Nanobody design against a DUF1488 family protein

The target was a DUF1488 family protein from Paraburkholderia domus, or possibly one domain of it. Its site spanned a loop (residues 5 to 12), strands (16 to 20 and 29 to 31), a nearby helix and a stretch near the C-terminus.

Target sequence: MDVVDFAAGVSSDGSAIAFRLSGRIGDAECAITREALEVHFWLPVGADASRMLRTFADGRNRIVAVAERKMRARPGQPVRLNSHDFGAKR

Starting nanobody: QVQLVESGGGLVQSGDSLRLSCTASGRTSDIVFMGWYRQAPGKRRELVADITTGGNTFYADSVKGRFTISRDNTKDTVYLQMNSLKPEDTAVYYCNAFDIDELRSYWGKGTQVTVSS

A model of the two together, with the target as the first chain:
């Protein structure tokens, strides 16, 4: 996959990862919660920042796809991804 | 909230180097990115380089190999070392910081970089 990512950073309390999107419809600042990574991306409970970043990188394509969908729905707004953004469809 | 102060801009010749700095002050504990955008007249503002508190970096393709972003881990200060400057690097350079708790970016006032041939 040749998708170019911006840098990703872990919050100081370890509760989320911040990242940026850049694309055709514009740019967005984004966050994904630790809980979403635990529930949907196999992050071990209690994992450190390095493991969080590896888990984020492994799931990057899916995370970015969901973030882009939310960005399209609300252009110009920051995107926060919670566990329910990756859950089962109705 | 957060204030960002840039310094180091100026007028230089093609091939020269320049170093920008940006210091964040105020409530900075939730800043996870600091970085640099630039805007040339008539163009959209573009991300040039970004660095996280953990040291992960990003560079726009147009500056890779020429620009280096770094962070002073003991301060809320980032630097952009710009080598081998070209006239197309002429722009106002803006410092940016992203607060993950507020889900909000903060911007500096910008510093002019002008590269003559």
């Amino acid at each position: 996959m040749d998708v170019v990512d911006f840098a990703a950073g872990v919050s100081s309390d370890g509760s989320a990862i911040a990242f940026r999107l850049s694309g055709r419809i514009g740019d967005a600042e984004c966050a994904i919660t630790r809980e979403a990574l635990e529930v949907h991306f196999w992050l071990p409970v209690g994992a450190d920042a390095s493991r969080m970043l590896r888990t984020f990188a492994d799931g990057r394509n899916r995370i970015v796809a969901v973030a882009e969908r939310k960005m399209r729905a609300r252009p110009g707004q920051p995107v926060r991804l919670n566990s329910h953004d990756f859950g089962a469809k109705r | 909230q957060v204030q960002l102060v840039e310094s180091g801009g100026g007028l230089v010749q093609s091939g020269d180097s320049l170093r920008l700095s940006c210091t964040a002050s105020g409530r900075t504990s939730d800043i996870v990115f600091m970085g640099w955008y630039r805007q040339a007249p008539g163009k959209r503002r573009e991300l040039v380089a970004d660095i996280t508190t953990g040291g992960n970096t990003f560079y726009a393709d147009s500056v890779k190999g020429r620009f280096t972003i770094s962070r002073d881990n003991t301060k809320d200060t980032v630097y952009l070392q710009m080598n081998s400057l070209k006239p197309e690097d002429t722009a106002v350079y803006y410092c940016n910081a992203f607060d993950i708790d507020e889900l909000r970016s903060y911007w500096g006032k910008g510093t002019q970089v002008t590269v003559s041939s």

Numbering runs sequentially along each chain, and all mutations were in the binder. Nothing was measured in the lab: structures and outcomes alike were computer predictions.

At the start, the binder's CDR1 met target S12 and the strand around A18, CDR2 lay along the loop, and CDR3 reached across to target R80. Binder Y37, D50 and N96 surrounded target R20.

Introducing L103M improved predicted binding. In CDR3, leucine had rested on target P78 and R80. Methionine also reached C30, A31 and V79, and binder I100 gained a backbone hydrogen bond to target R80. The longer, unbranched side chain probably fitted this largely nonpolar patch better. The mutant became the running best.

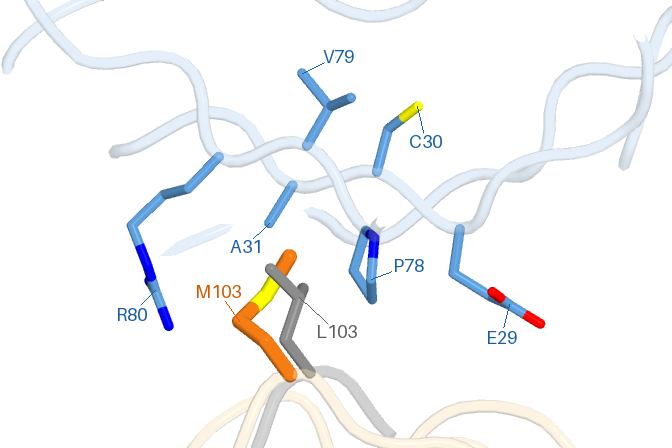
L103M beside target C30, A31 and P78 to R80, with the old side chain gray, the new one orange and target residues blue. The close-ups each come from a single predicted structure, whose polar contacts are dashed; a bond that most other predictions lack is treated as absent in the text.

D30T + V32D greatly weakened predicted binding, leaving no reliable pose. In CDR1, D30 had only grazed target S12, whereas V32 had sat against G9, S11 and A18. Burying a charge there was the likelier problem, though the mutations were not separated.

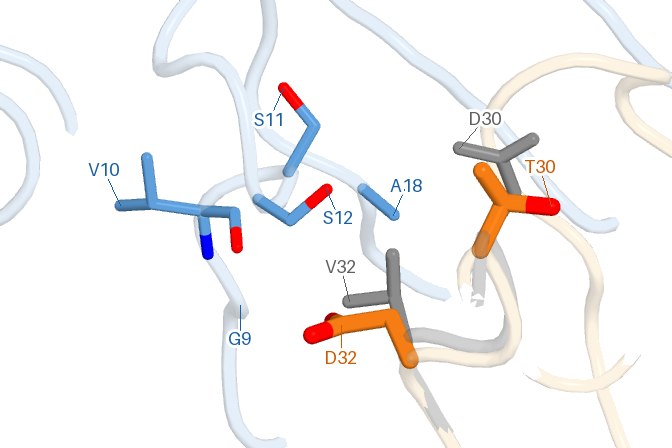
D30T + V32D laid onto the earlier pose, near target G9 to S12 and A18.

The D30S + I100Y mutant was predicted to engage the target less strongly than the running best. S30 made no lasting contact. In CDR3, tyrosine kept isoleucine's contacts with target S11, A16 and A31 and still hydrogen-bonded to R80, but lost A18, while binder M103 lost target V79. The ring may have been too bulky for this alanine-lined surface.

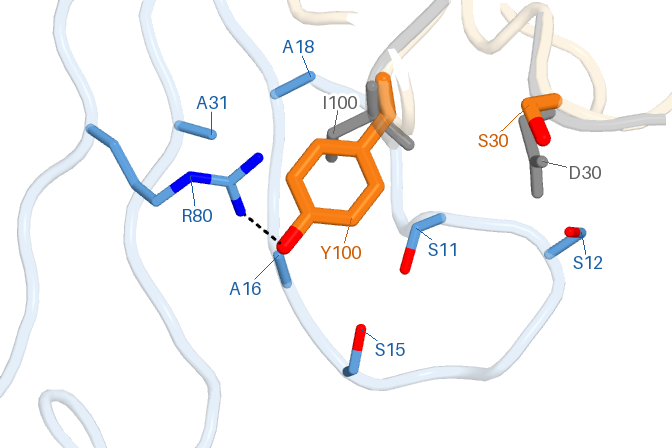
D30S + I100Y near target S11, S12, A16, A18, A31 and R80.

Following V32T, the target was expected to be bound less well. Threonine still touched target S11 and A18 but no longer G9. Since it resembles valine in shape, with a hydroxyl replacing a methyl, the loss suggested a preference for a nonpolar side chain, consistent with the earlier aspartate mutant.

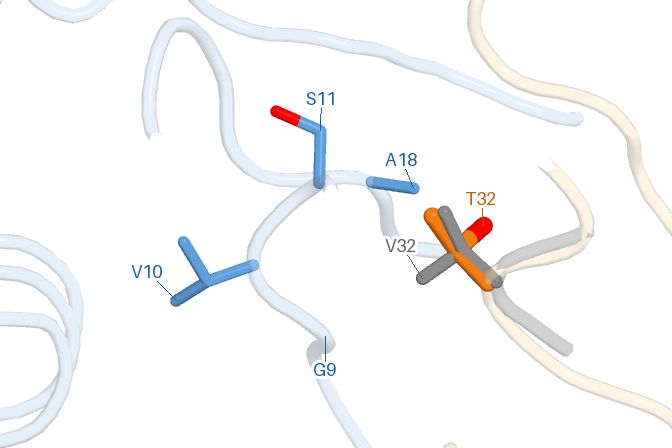
V32T beside target G9, V10, S11 and A18.

For F33I + G54D + D101E + M103F, predicted affinity went up. In CDR2, where glycine had made no steady contact, D54 hydrogen-bonded to the backbone of target V10 and leaned on helix residue L53. In CDR1, I33 kept target A18, F19 and R20 but gave up A7. F103 covered the same patch as methionine, and E101 lost aspartate's faint touch on target R80. The new anchor at 54 was a plausible cause, though not isolated. All four mutations were carried forward.

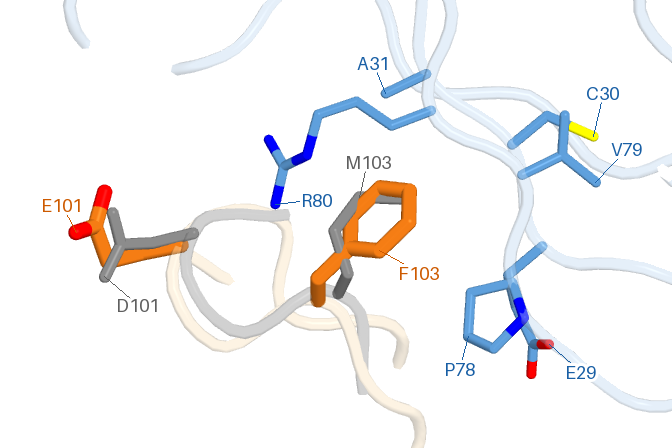
D101E + M103F beside target E29 to A31 and P78 to R80.

Upon I33F + D54G, the modelled complex formed far less readily. Glycine surrendered target V10 and L53, and binder F103 lost target C30. The restored F33 added target E29 to its contacts without compensating. At least one of I33 and D54 therefore appeared important.

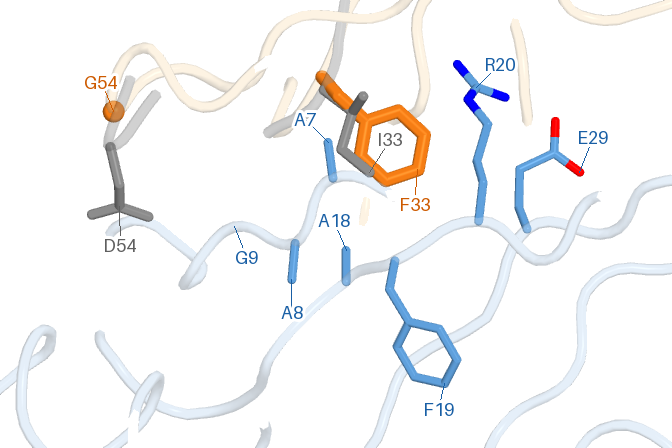
I33F + D54G near target A7 to G9, A18 to R20 and E29.

Introducing F58N + F103M brought a gain in predicted binding. In CDR2, phenylalanine had lain against target D5 and F6. Asparagine kept F6 and hydrogen-bonded to the D5 backbone, a natural role for an amide beside an exposed loop. M103 held the patch except for V79. Binder F98 also reached target R20, and binder E101 formed a backbone hydrogen bond to target R80. Neither mutation could be credited alone, and both entered the running best.

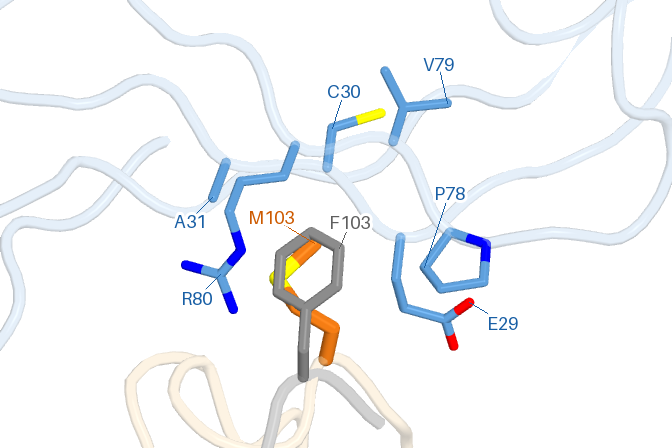
F103M beside target E29 to A31 and P78 to R80.

F98N + I100T sharply weakened predicted binding, and no dependable pose emerged. These CDR3 residues had covered the strands, F98 on target A18, R20, E29 and C30, and I100 on S11, A16, A18 and A31. Smaller polar replacements probably stripped out the hydrophobic center of the interface.

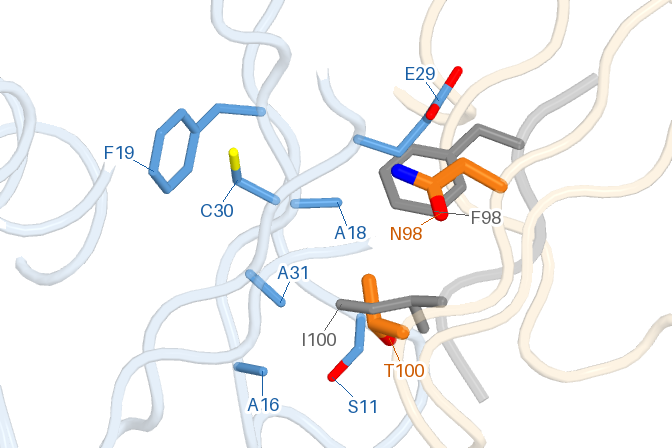
F98N + I100T near target S11, A16, A18, F19 and E29 to A31.

The S29L + I33L + D54G + M103F mutant engaged the target less strongly in the prediction. Position 29 in CDR1 lost its backbone hydrogen bond to target S12, and G54 let go of V10 and L53. L33 added target R20, while F103 traded C30 for V79. The pose shifted and binder D30 took over hydrogen bonding to target S12, so individual effects were hard to read.

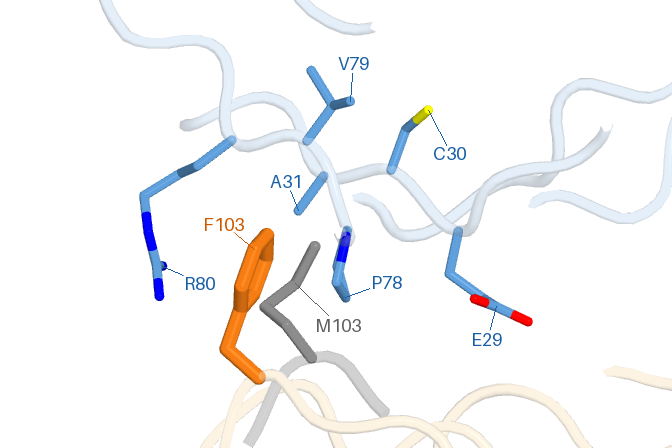
M103F beside target E29 to A31 and P78 to R80.

Following S29N + I33W + N96Q + M103Y, predicted binding was much poorer, with no trustworthy pose. Every replacement was larger. Tryptophan may have crowded target A18 and F19, and glutamine in CDR3 may have overshot the hydrogen bond that N96 made to target R20, but neither idea could be checked.

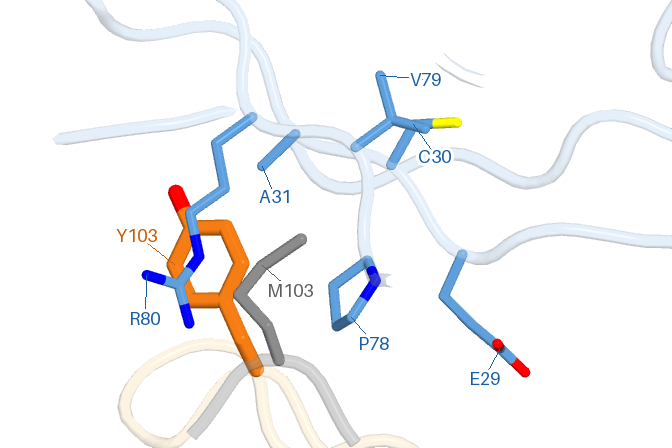
M103Y near target E29 to A31 and P78 to R80.

For D54G + M103F, predicted affinity fell steeply. F103 kept methionine's contacts and added target V79, but G54 again lost V10 and L53. The backbone hydrogen bonds from binder S29 to target S12 and binder E101 to target R80 also vanished. Since F103 had featured in an earlier gain, losing D54 looked the likelier cause. The contacts did not clearly explain why the same pair cost less alongside S29L + I33L.

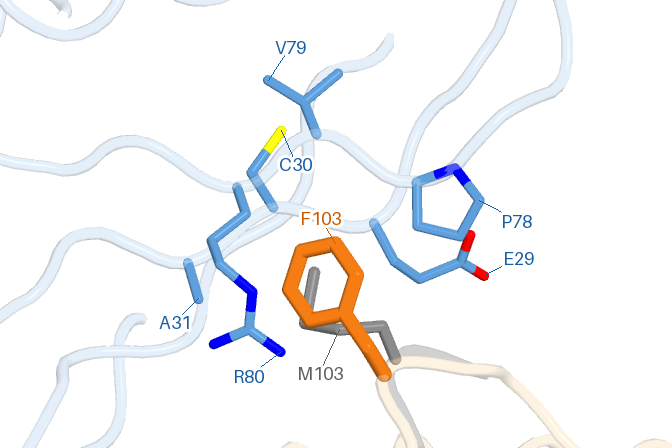
M103F against target C30, A31 and P78 to R80, with E29 alongside.

Upon D50E + N56S + N96S + S105Y, the complex was predicted to form far less readily, and its pose was uncertain. Binder D50 in CDR2 had made a salt bridge with target R20, which N96 and S105 in CDR3 also hydrogen-bonded. S105 additionally held target E29, and N56 in CDR2 held the A8 backbone. Glutamate preserved the charge, so altered reach across this polar network was a plausible explanation.

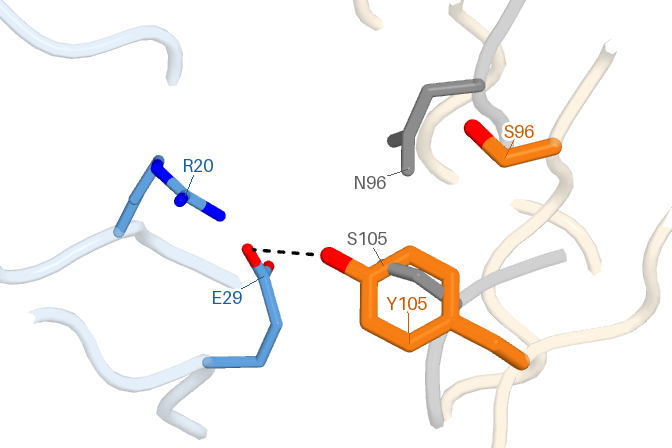
N96S + S105Y near target R20 and E29.

Introducing I33E + D50N + D54L + F98P caused a large decline in predicted binding, with no credible pose. The mutations put a charge where I33 had met target A18 and F19, neutralized the partner of target R20, removed the side chain that bonded to V10, and replaced the ring over the strands with backbone-constraining proline. Any of these could have been responsible.

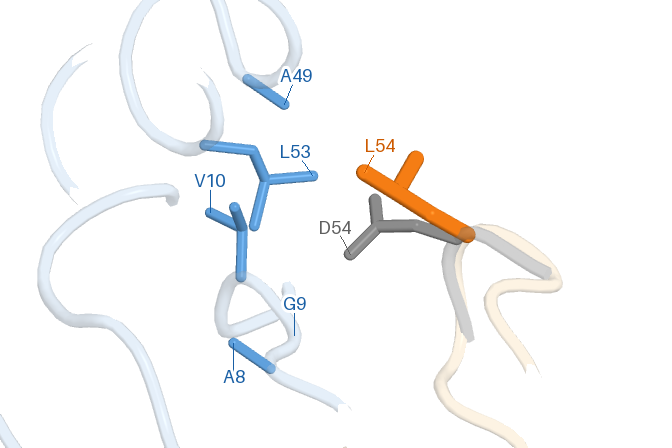
D54L laid onto the earlier pose, near target A8 to V10, A49 and L53.

I33F + D54G + N58F + M103L severely weakened predicted binding. It restored the starting sequence except for E101. The hydrogen bonds to the target V10 and D5 backbones disappeared, and L103 retreated to P78 and R80. F33 touched more of the target, adding A7 and R20, but this did not make up the loss.

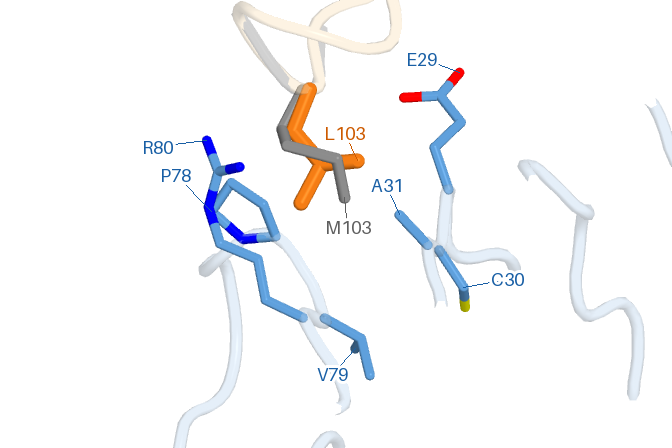
M103L beside target E29 to A31 and P78 to R80.

The D50G + N58S + E101I + S105T mutant was expected to engage the target less strongly than the running best. G50 lost the salt bridge and only brushed target R20. S58 touched F6 and A7 but missed the D5 backbone, I101 left R80, and T105 kept just a faint contact with E29. The pose survived, perhaps because the nonpolar center was unchanged.

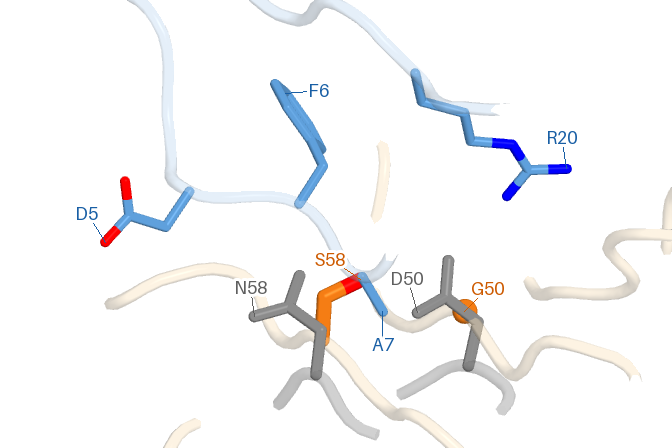
D50G + N58S near target D5, F6, A7 and R20.

Following S29T + D50N + T52Q + S105D, the target was predicted to be bound far less well, and the binder could not be placed reliably. N50 removed the charge facing target R20, and D105 put an acid where serine had bonded to acidic E29. In CDR2, glutamine may have been too long for T52's place against target A7, A8 and G9. Position 29 had bonded through its backbone, so its part was unclear.

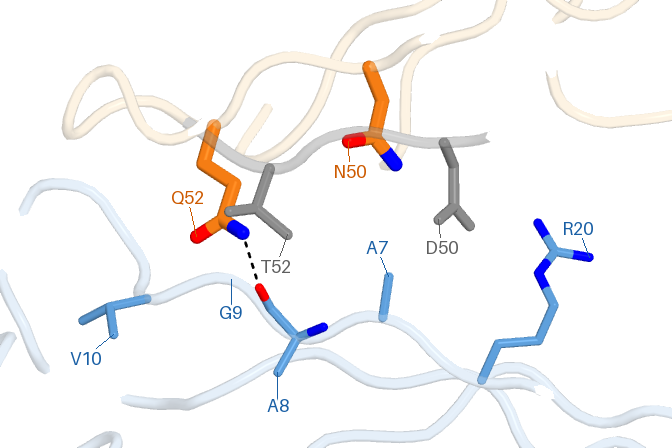
D50N + T52Q near target A7 to V10 and R20.

The best design overall was the one reached with F58N + F103M. It differed from the start by F33I + G54D + F58N + D101E + L103M, had a confidently modelled interface, and was predicted to bind far better.

Final nanobody: QVQLVESGGGLVQSGDSLRLSCTASGRTSDIVIMGWYRQAPGKRRELVADITTDGNTNYADSVKGRFTISRDNTKDTVYLQMNSLKPEDTAVYYCNAFDIEEMRSYWGKGTQVTVSS

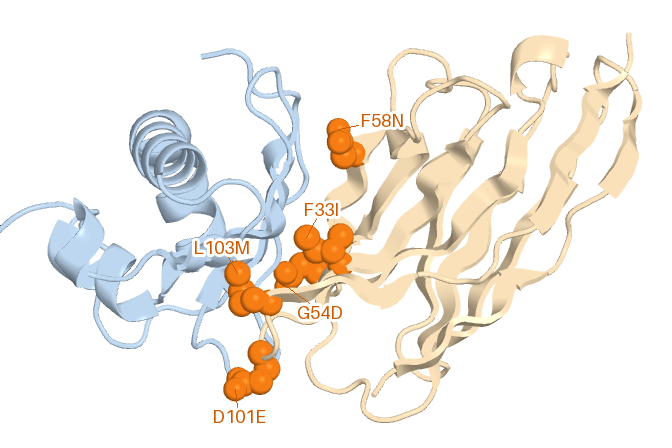
The whole final complex, with the target pale blue, the binder pale orange and side chains that differ from the start as orange spheres.

The predictions favored a nonpolar center over the target's strands, made of binder V32, I33, F98 and I100, with flexible M103 reaching target C30, A31, P78 and R80. Along the target's loop they favored compact polar side chains: binder D54, N56 and N58 bonding to the backbones of target V10, A8 and D5, with T52 lying close. Target R20 was best served by acidic D50 together with N96 and S105, the last also holding target E29.

The predictions disfavored polar or charged residues in the center, leucine at 103, and changes to the partners of target R20. Every mutant that gave up D54 lost ground, as did those with bulkier rings at 33 or 100. Only methionine over leucine at 103 and valine over threonine at 32 were isolated, so the other preferences remained inferences from combined mutations.